Designing a nanobody against a Hypocreales NAD(P)-binding protein

The target was an NAD(P)-binding domain-containing protein from the fungal order Hypocreales, possibly a single domain of it.

Target sequence: MHILLIGATGVNGQLILKSALANSHTVTALVRNPSSSSLPQDANLTTVSGSPTSQSDLEAALRSPRPPNAIIFALGHRRSGSSPFSSPEPDCPPDLFEASIQALISAIKTFNFTNPPKLVINSSQGVGPSWKSMAFPVRFIFSHSPAMRIGLADHARMDTIVRDSGLPFVLARPTGLVSGPAREVRVWPEDGKGAPWIATITRDSLAAWLVDAAEKDDWNGMAPVITN

Starting nanobody: QVQLQESGGGLVQAGGSLRLSCAASGTILNIALIGWYRQAPGKQREWVAGILSNGVTSYADFVKGRFTISRDNAKNTVFLQMNSLKPEDTAVYYCNRGRMSGGFKLEPWGKGTQVTVSS

In silico complex, binder last:
Amino acid sequence: MHILLIGATGVNGQLILKSALANSHTVTALVRNPSSSSLPQDANLTTVSGSPTSQSDLEAALRSPRPPNAIIFALGHRRSGSSPFSSPEPDCPPDLFEASIQALISAIKTFNFTNPPKLVINSSQGVGPSWKSMAFPVRFIFSHSPAMRIGLADHARMDTIVRDSGLPFVLARPTGLVSGPAREVRVWPEDGKGAPWIATITRDSLAAWLVDAAEKDDWNGMAPVITN
Amino acid sequence: QVQLQESGGGLVQAGGSLRLSCAASGTILNIALIGWYRQAPGKQREWVAGILSNGVTSYADFVKGRFTISRDNAKNTVFLQMNSLKPEDTAVYYCNRGRMSGGFKLEPWGKGTQVTVSS
Repeated sequence: MHILLIGATGVNGQLILKSALANSHTVTALVRNPSSSSLPQDANLTTVSGSPTSQSDLEAALRSPRPPNAIIFALGHRRSGSSPFSSPEPDCPPDLFEASIQALISAIKTFNFTNPPKLVINSSQGVGPSWKSMAFPVRFIFSHSPAMRIGLADHARMDTIVRDSGLPFVLARPTGLVSGPAREVRVWPEDGKGAPWIATITRDSLAAWLVDAAEKDDWNGMAPVITN
Repeated sequence: QVQLQESGGGLVQAGGSLRLSCAASGTILNIALIGWYRQAPGKQREWVAGILSNGVTSYADFVKGRFTISRDNAKNTVFLQMNSLKPEDTAVYYCNRGRMSGGFKLEPWGKGTQVTVSS
């Protein structure tokens, strides 16, 4: 299938791109600065220069080289340092996800698809009813980190906008992201009930799962908590 | 690579006090969260108390008011002062650091320190 990837230069985005290409998909990647990006040269990869908050740039990405069947949204909030209590990066707006998903939905509606693409969203455990599924130490940190509170609130606004869009969607809620090989992914209800107390998923597992969610209809209209 | 070591457990009568120590092999200034957990025989490990690098503390409902967590940055040590101890507080107590680099992670559990409260 053809996939539009938003956030391709981030850690998760690069793994999603690798997984999509390995499964013989074609990808359009929207990147702010193509000349400085580390994305691979691949006949199945098209890069489009633009901002994820610009409706006109997103419209261009929807056309080139052809309209996508699915859109994988994998932007991230960044902090100025490695501490959870570090300030947000100054050039990362607190509404990055909200602004980007609004612009994307507007671009999709302006494009007037016969068959609208599925939105596959890299969301987060802790959004909505999944908050209580996080271990208390995790909630304790989130409650006292301004940057993490900003990120979680932005995820929550995006969640509402996606659900209200009328578009087909999957809102993936990955647990703690760790390094490691792709492994079997376990899927839990939207509130995370039954998931392990301190649950993790490898970034490679998440990437493969998001590509699988784009291909298959198993998760359409759902927001599952996912773990290894 | 900062390592944590629990100590200060022992046998005490109900109503008594103990002070647990969580000694670090290096500076604790940059450790986002140091927490105390406990495990009684036949029960799952549970949160007791925590302290963030910014000094904010939190306590489980069952121990609030009786226990006080504190940190001594000069000694690279976090303490749990336990007062008004009850037989129900009998457990192995563990300290652990929480990390939020790419996700939440605890370090492998140490041996812990045994607290036994006699009636």

The target site was largely hydrophobic. Helices supplied Phe136, Pro137, Val138, Phe140, Ile141, His144 and Met148, loops added Pro84, Phe85, Trp197 and Ile198, and a strand offered Leu177 and Val178.

Numbering runs sequentially along each chain, following no antibody scheme. Each step mutated the baseline, meaning the best nanobody so far. All structures and outcomes were computed, and none was confirmed by experiment.

Step 1 made L52S and S53A in CDR2. Leu52 had rested against target Phe85, Phe140 and His144, while Ser53 grazed Phe85. Predicted affinity went sharply down. No reliable pose emerged, perhaps because a small, polar serine could not replace leucine among those rings.

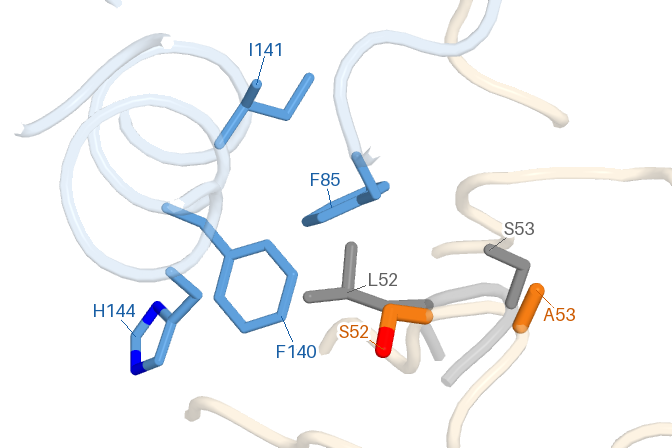
L52S and S53A near target Phe85, Phe140 and His144, with old side chains gray, new ones orange and target residues blue. These views use one predicted model apiece and draw its polar contacts as dashes; only those that persist from model to model count as bonds in the text.

Step 2 paired L33E in CDR1 with S53A. Leu33 had covered target Pro137, Phe140 and Ile141, and Ser53 skimmed Phe85. Binding-wise, the variant was predicted to be badly impaired. It could not be placed confidently, and burying a charge against nonpolar residues was a plausible cause.

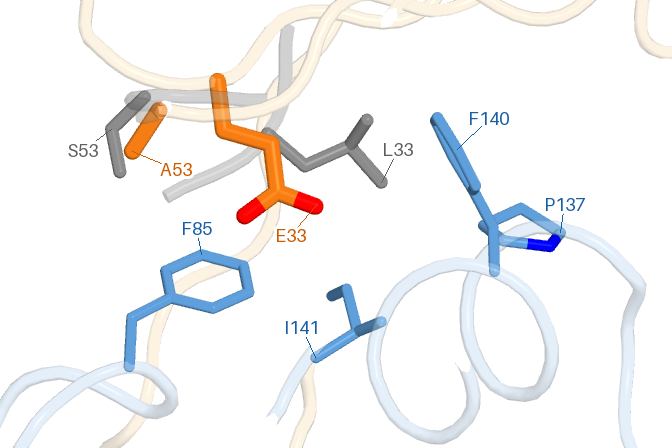
L33E and S53A laid onto the earlier pose, beside target Phe85, Pro137, Phe140 and Ile141.

Step 3 introduced S58N in CDR2 and S101D in CDR3. Ser58 had met target Phe136 and Phe140, whereas Ser101 had no lasting partner. This nanobody was predicted to bind more strongly than the baseline, and both mutations were kept. Asn58 met the same rings and Asp101 stayed free, so the contacts left the gain unexplained.

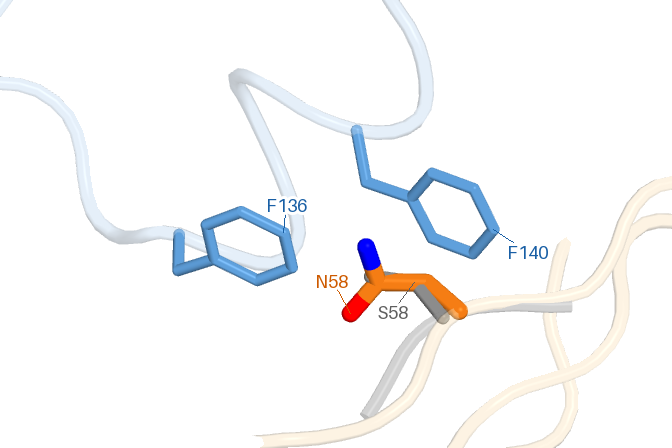
S58N beside target Phe136 and Phe140.

Step 4 combined L33M with L106K in CDR3. Leu33 had lain on target Pro137, Phe140 and Ile141, and Leu106 on Trp197 and Ile198. Computed affinity fell steeply. No dependable pose remained. Lysine's charge probably suited its hydrophobic surroundings poorly, though the flexible methionine may have contributed.

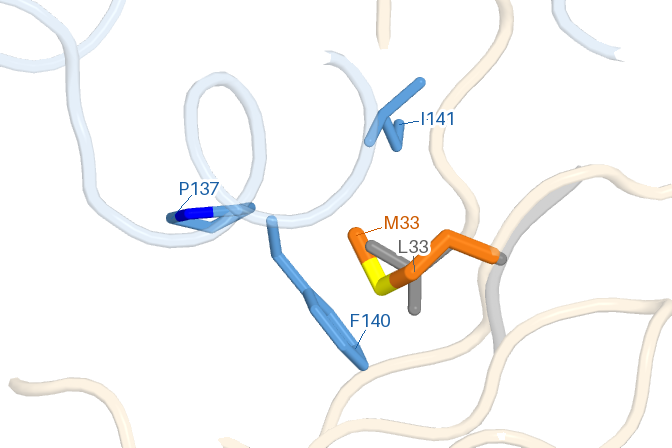
L33M beside target Pro137, Phe140 and Ile141.

Step 5 made M100L and G102M in CDR3. Met100 had contacted target Pro84, Ile141 and Met148, while Gly102 brushed Gly176, Leu177 and Arg203. Modelled binding was impaired. Leu100 kept the same partners and Met102 only grazed Leu177, suggesting that glycine's flexibility had been given up for little return.

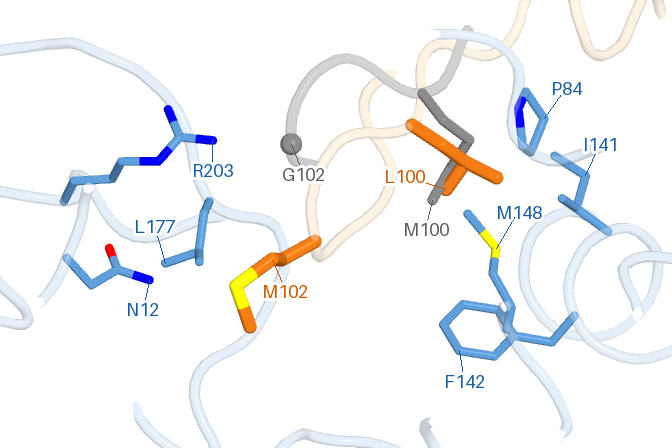
M100L and G102M near target Pro84, Ile141, Met148 and Leu177.

Step 6 tried V56S and N58W in CDR2. Val56 had sat against target Phe140 and His144, and Asn58 against Phe136 and Phe140. The variant was expected to bind far more weakly than the baseline. Its placement was uncertain. Serine offered less nonpolar surface, and tryptophan may have been too bulky.

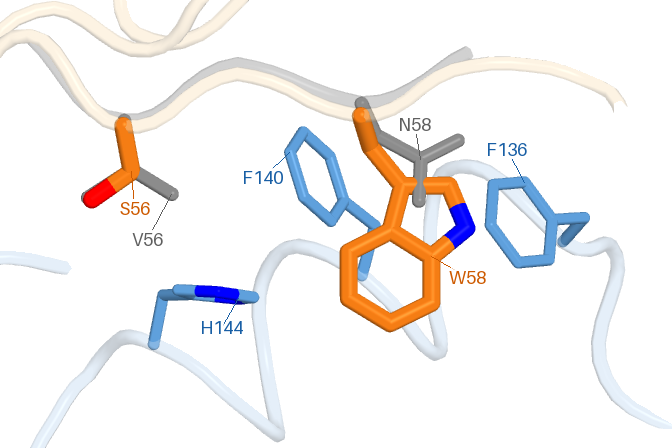
N58W and V56S beside target Phe136, Phe140 and His144.

Step 7 joined N54D in CDR2 to F104Y in CDR3. Asn54 had leaned on target Phe85, and Phe104 on Pro137, Val138, Ile141 and Ile198. Predicted affinity dropped sharply. Asp54 lost Phe85, although Tyr104 kept its neighbours and binder Tyr37 reached target Trp197. A charge beside an aromatic ring, or a hydroxyl in a nonpolar pocket, could have been responsible.

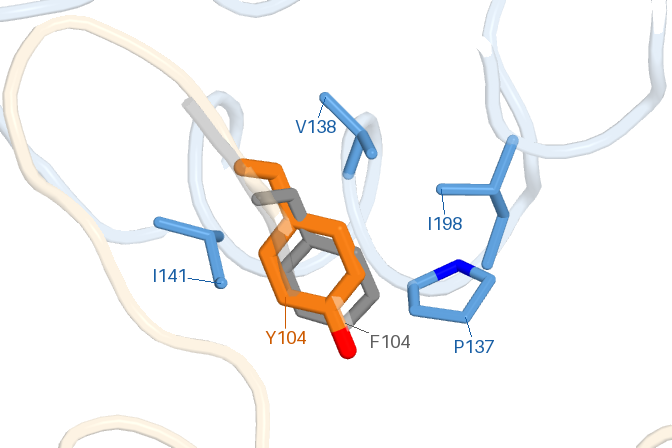
F104Y among target Pro137, Val138, Ile141 and Ile198.

Step 8 made V56Q and G102I. Val56 had contacted target Phe140 and His144, and Gly102 lightly met Gly176, Leu177 and Arg203. In predicted binding, the variant was impaired. Gln56 retained only His144, and Ile102 skimmed Leu177 and Val178. Uncovering Phe140 or stiffening CDR3 may have caused the loss.

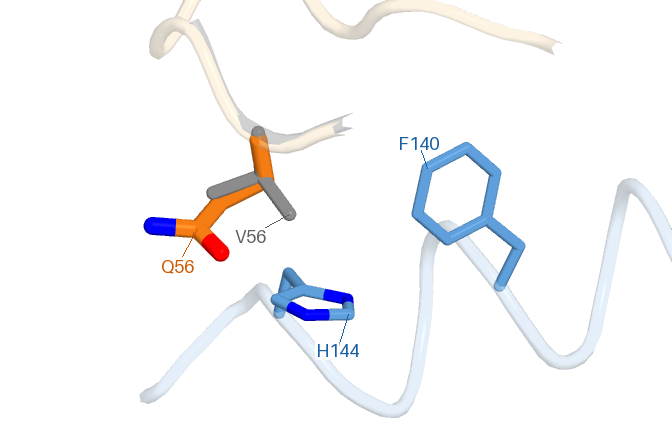
V56Q beside target Phe140 and His144.

Step 9 introduced M100E and F104M. Met100 had engaged target Pro84, Ile141 and Met148, and Phe104 had nestled among Pro137, Val138, Ile141 and Ile198. This nanobody was predicted to bind about as strongly as the baseline, which stayed in place. Glu100 merely brushed target Ser82, Ser83 and Pro84, Met104 lost Ile141, and binder Gly103 lost its backbone hydrogen bond to target Leu177. The contacts did not explain this tolerance.

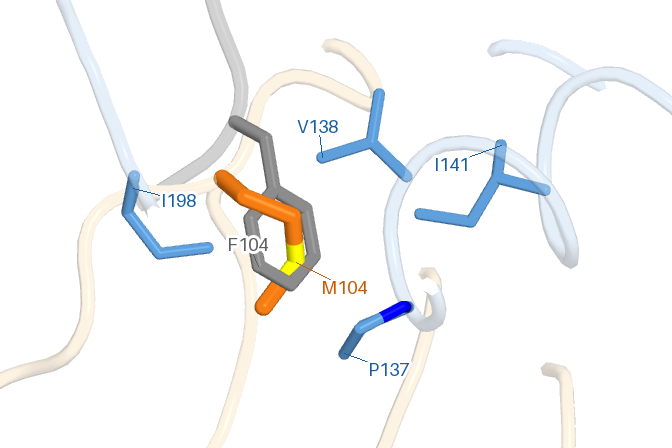
F104M among target Pro137, Val138, Ile141 and Ile198.

Step 10 combined N58R and G102L. Asn58 had rested on target Phe136 and Phe140, with Gly102 grazing Gly176, Leu177 and Arg203. Computed affinity went far down. Arg58 kept both rings and hydrogen-bonded to target His144, while Leu102 brushed Leu177, Val178 and Ser179. However, binder Trp47 lost target Pro137 and Phe140, so the new bond may not have repaid the disturbed packing.

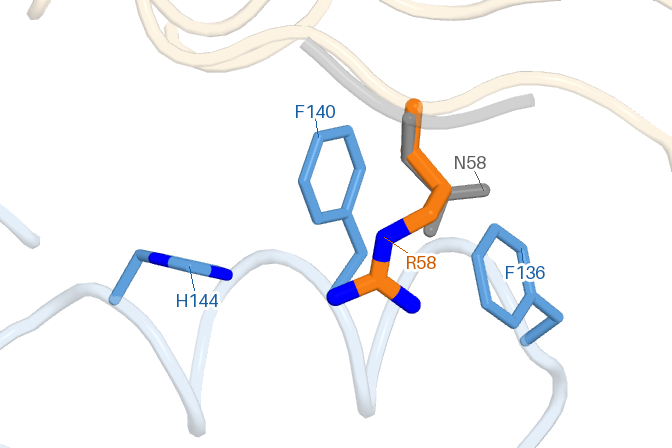
N58R beside target Phe136, Phe140 and His144.

Step 11 paired A32D in CDR1 with L52F. Ala32 had touched target Pro84, and Leu52 had sat among Phe85, Phe140 and His144. Binding was predicted to be severely impaired. No trustworthy pose resulted. Aspartate may have been costly to bury, or phenylalanine too large for leucine's space.

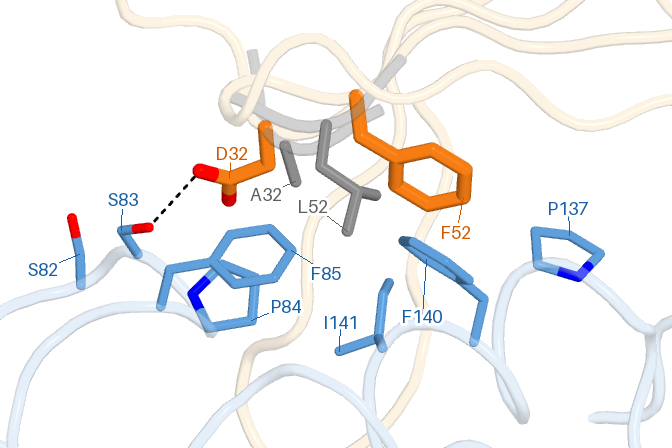
L52F and A32D near target Pro84, Phe85, Phe140 and Ile141.

Step 12 made K105R and E107D in CDR3. Lys105 had lain against target Val178, and Glu107 had no persistent contact. The variant was expected to bind more strongly than the baseline, and both mutations were carried forward. Arg105 still met Val178 and Asp107 remained free. Both charges were preserved, and the contacts offered no reason for the gain.

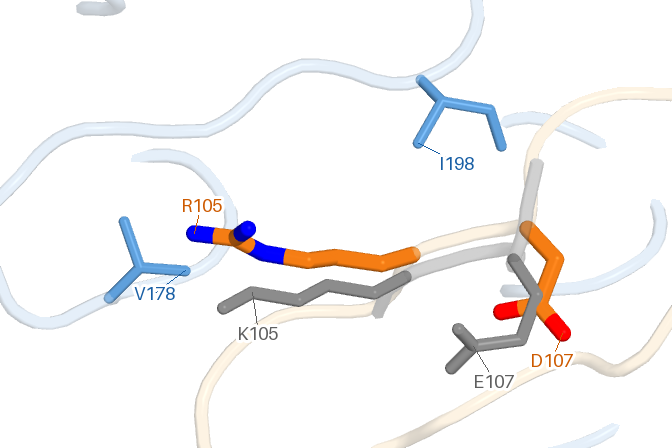
K105R and E107D with target Val178 and Ile198.

Step 13 tried L52V and V56A. Leu52 and Val56 had both contacted target Phe140 and His144, with Leu52 also reaching Phe85. Predicted affinity went down. Val52 lost His144, Ala56 lost Phe140, and binder Tyr37 parted from target Pro137. The shorter side chains probably left this patch underfilled.

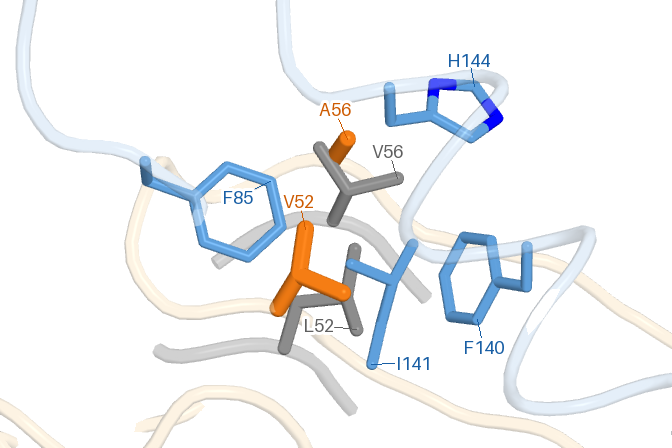
L52V and V56A beside target Phe85, Phe140 and His144.

Step 14 combined G102I and L106V. In this baseline, Gly102 had skimmed target Leu177 and Arg203, and Leu106 had rested on Trp197. Modelled binding was greatly impaired. Ile102 grazed Leu177 and Val178, Val106 met Ile198 in place of Trp197, and binder Tyr37 picked up Trp197. Shorter reach or a less flexible loop could have been the cause.

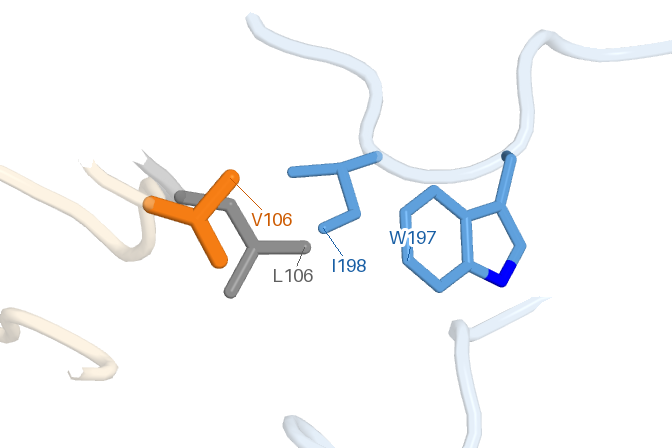
L106V beside target Trp197 and Ile198.

Step 15 introduced I28T in CDR1 and T57I in CDR2. Ile28 had no stable partner, and Thr57 only brushed target Phe140. This nanobody was predicted to bind more strongly than the baseline and replaced it. Thr28 stayed free and Ile57 still brushed Phe140. Elsewhere, binder Tyr37 gained target Trp197, binder Leu52 gained Ile141, and binder Ala32 lost Pro84, suggesting an indirect benefit from a small shift in fit.

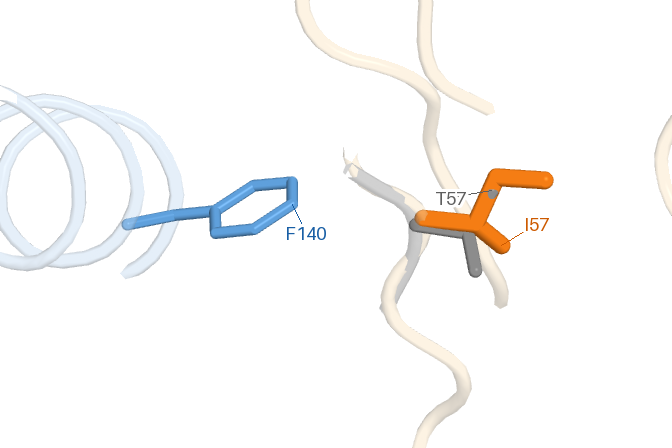
T57I beside target Phe140.

That design was the best overall, carrying I28T, T57I, S58N, S101D, K105R and E107D. Its interface was confidently modelled, and its predicted binding was far better than that of the starting nanobody.

Final nanobody: QVQLQESGGGLVQAGGSLRLSCAASGTTLNIALIGWYRQAPGKQREWVAGILSNGVINYADFVKGRFTISRDNAKNTVFLQMNSLKPEDTAVYYCNRGRMDGGFRLDPWGKGTQVTVSS

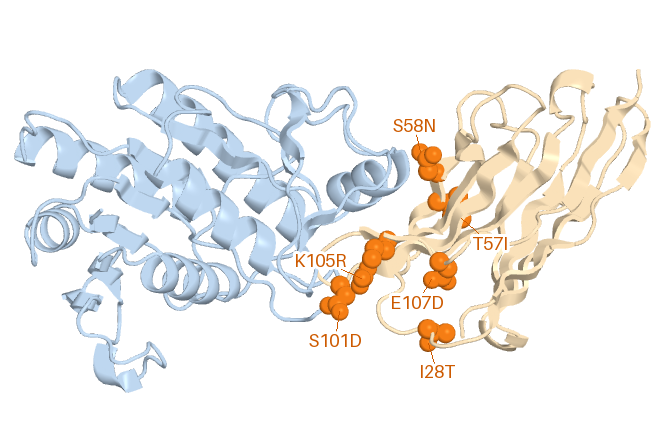
The whole final complex, with the target pale blue, the binder pale orange and side chains changed from the start as orange spheres.

The predictions favored preserving a hydrophobic core while making modest changes around it. Binder Leu33, Leu52, Val56 and framework Trp47 covered the target's helical patch around Phe140 and Ile141. Phe104 bridged that patch to target Ile198, Leu106 and framework Tyr37 met target Trp197, and the Gly103 backbone bonded to target Leu177. Binder Met100 and Phe104 made broad contacts but tolerated one joint replacement. Around the core, the favored design had isoleucine at 57, a compact polar asparagine at 58 and arginine at 105.

The predictions also favored leucine at binder positions 33, 52 and 106, valine at 56 and glycine at 102. They disfavored variants with charges at 32, 33, 54 or 106, smaller side chains at 52 or 56, added bulk at 52, 58 or 102, or tyrosine at 104. Because mutations always came in pairs, each preference at a single position remained an inference.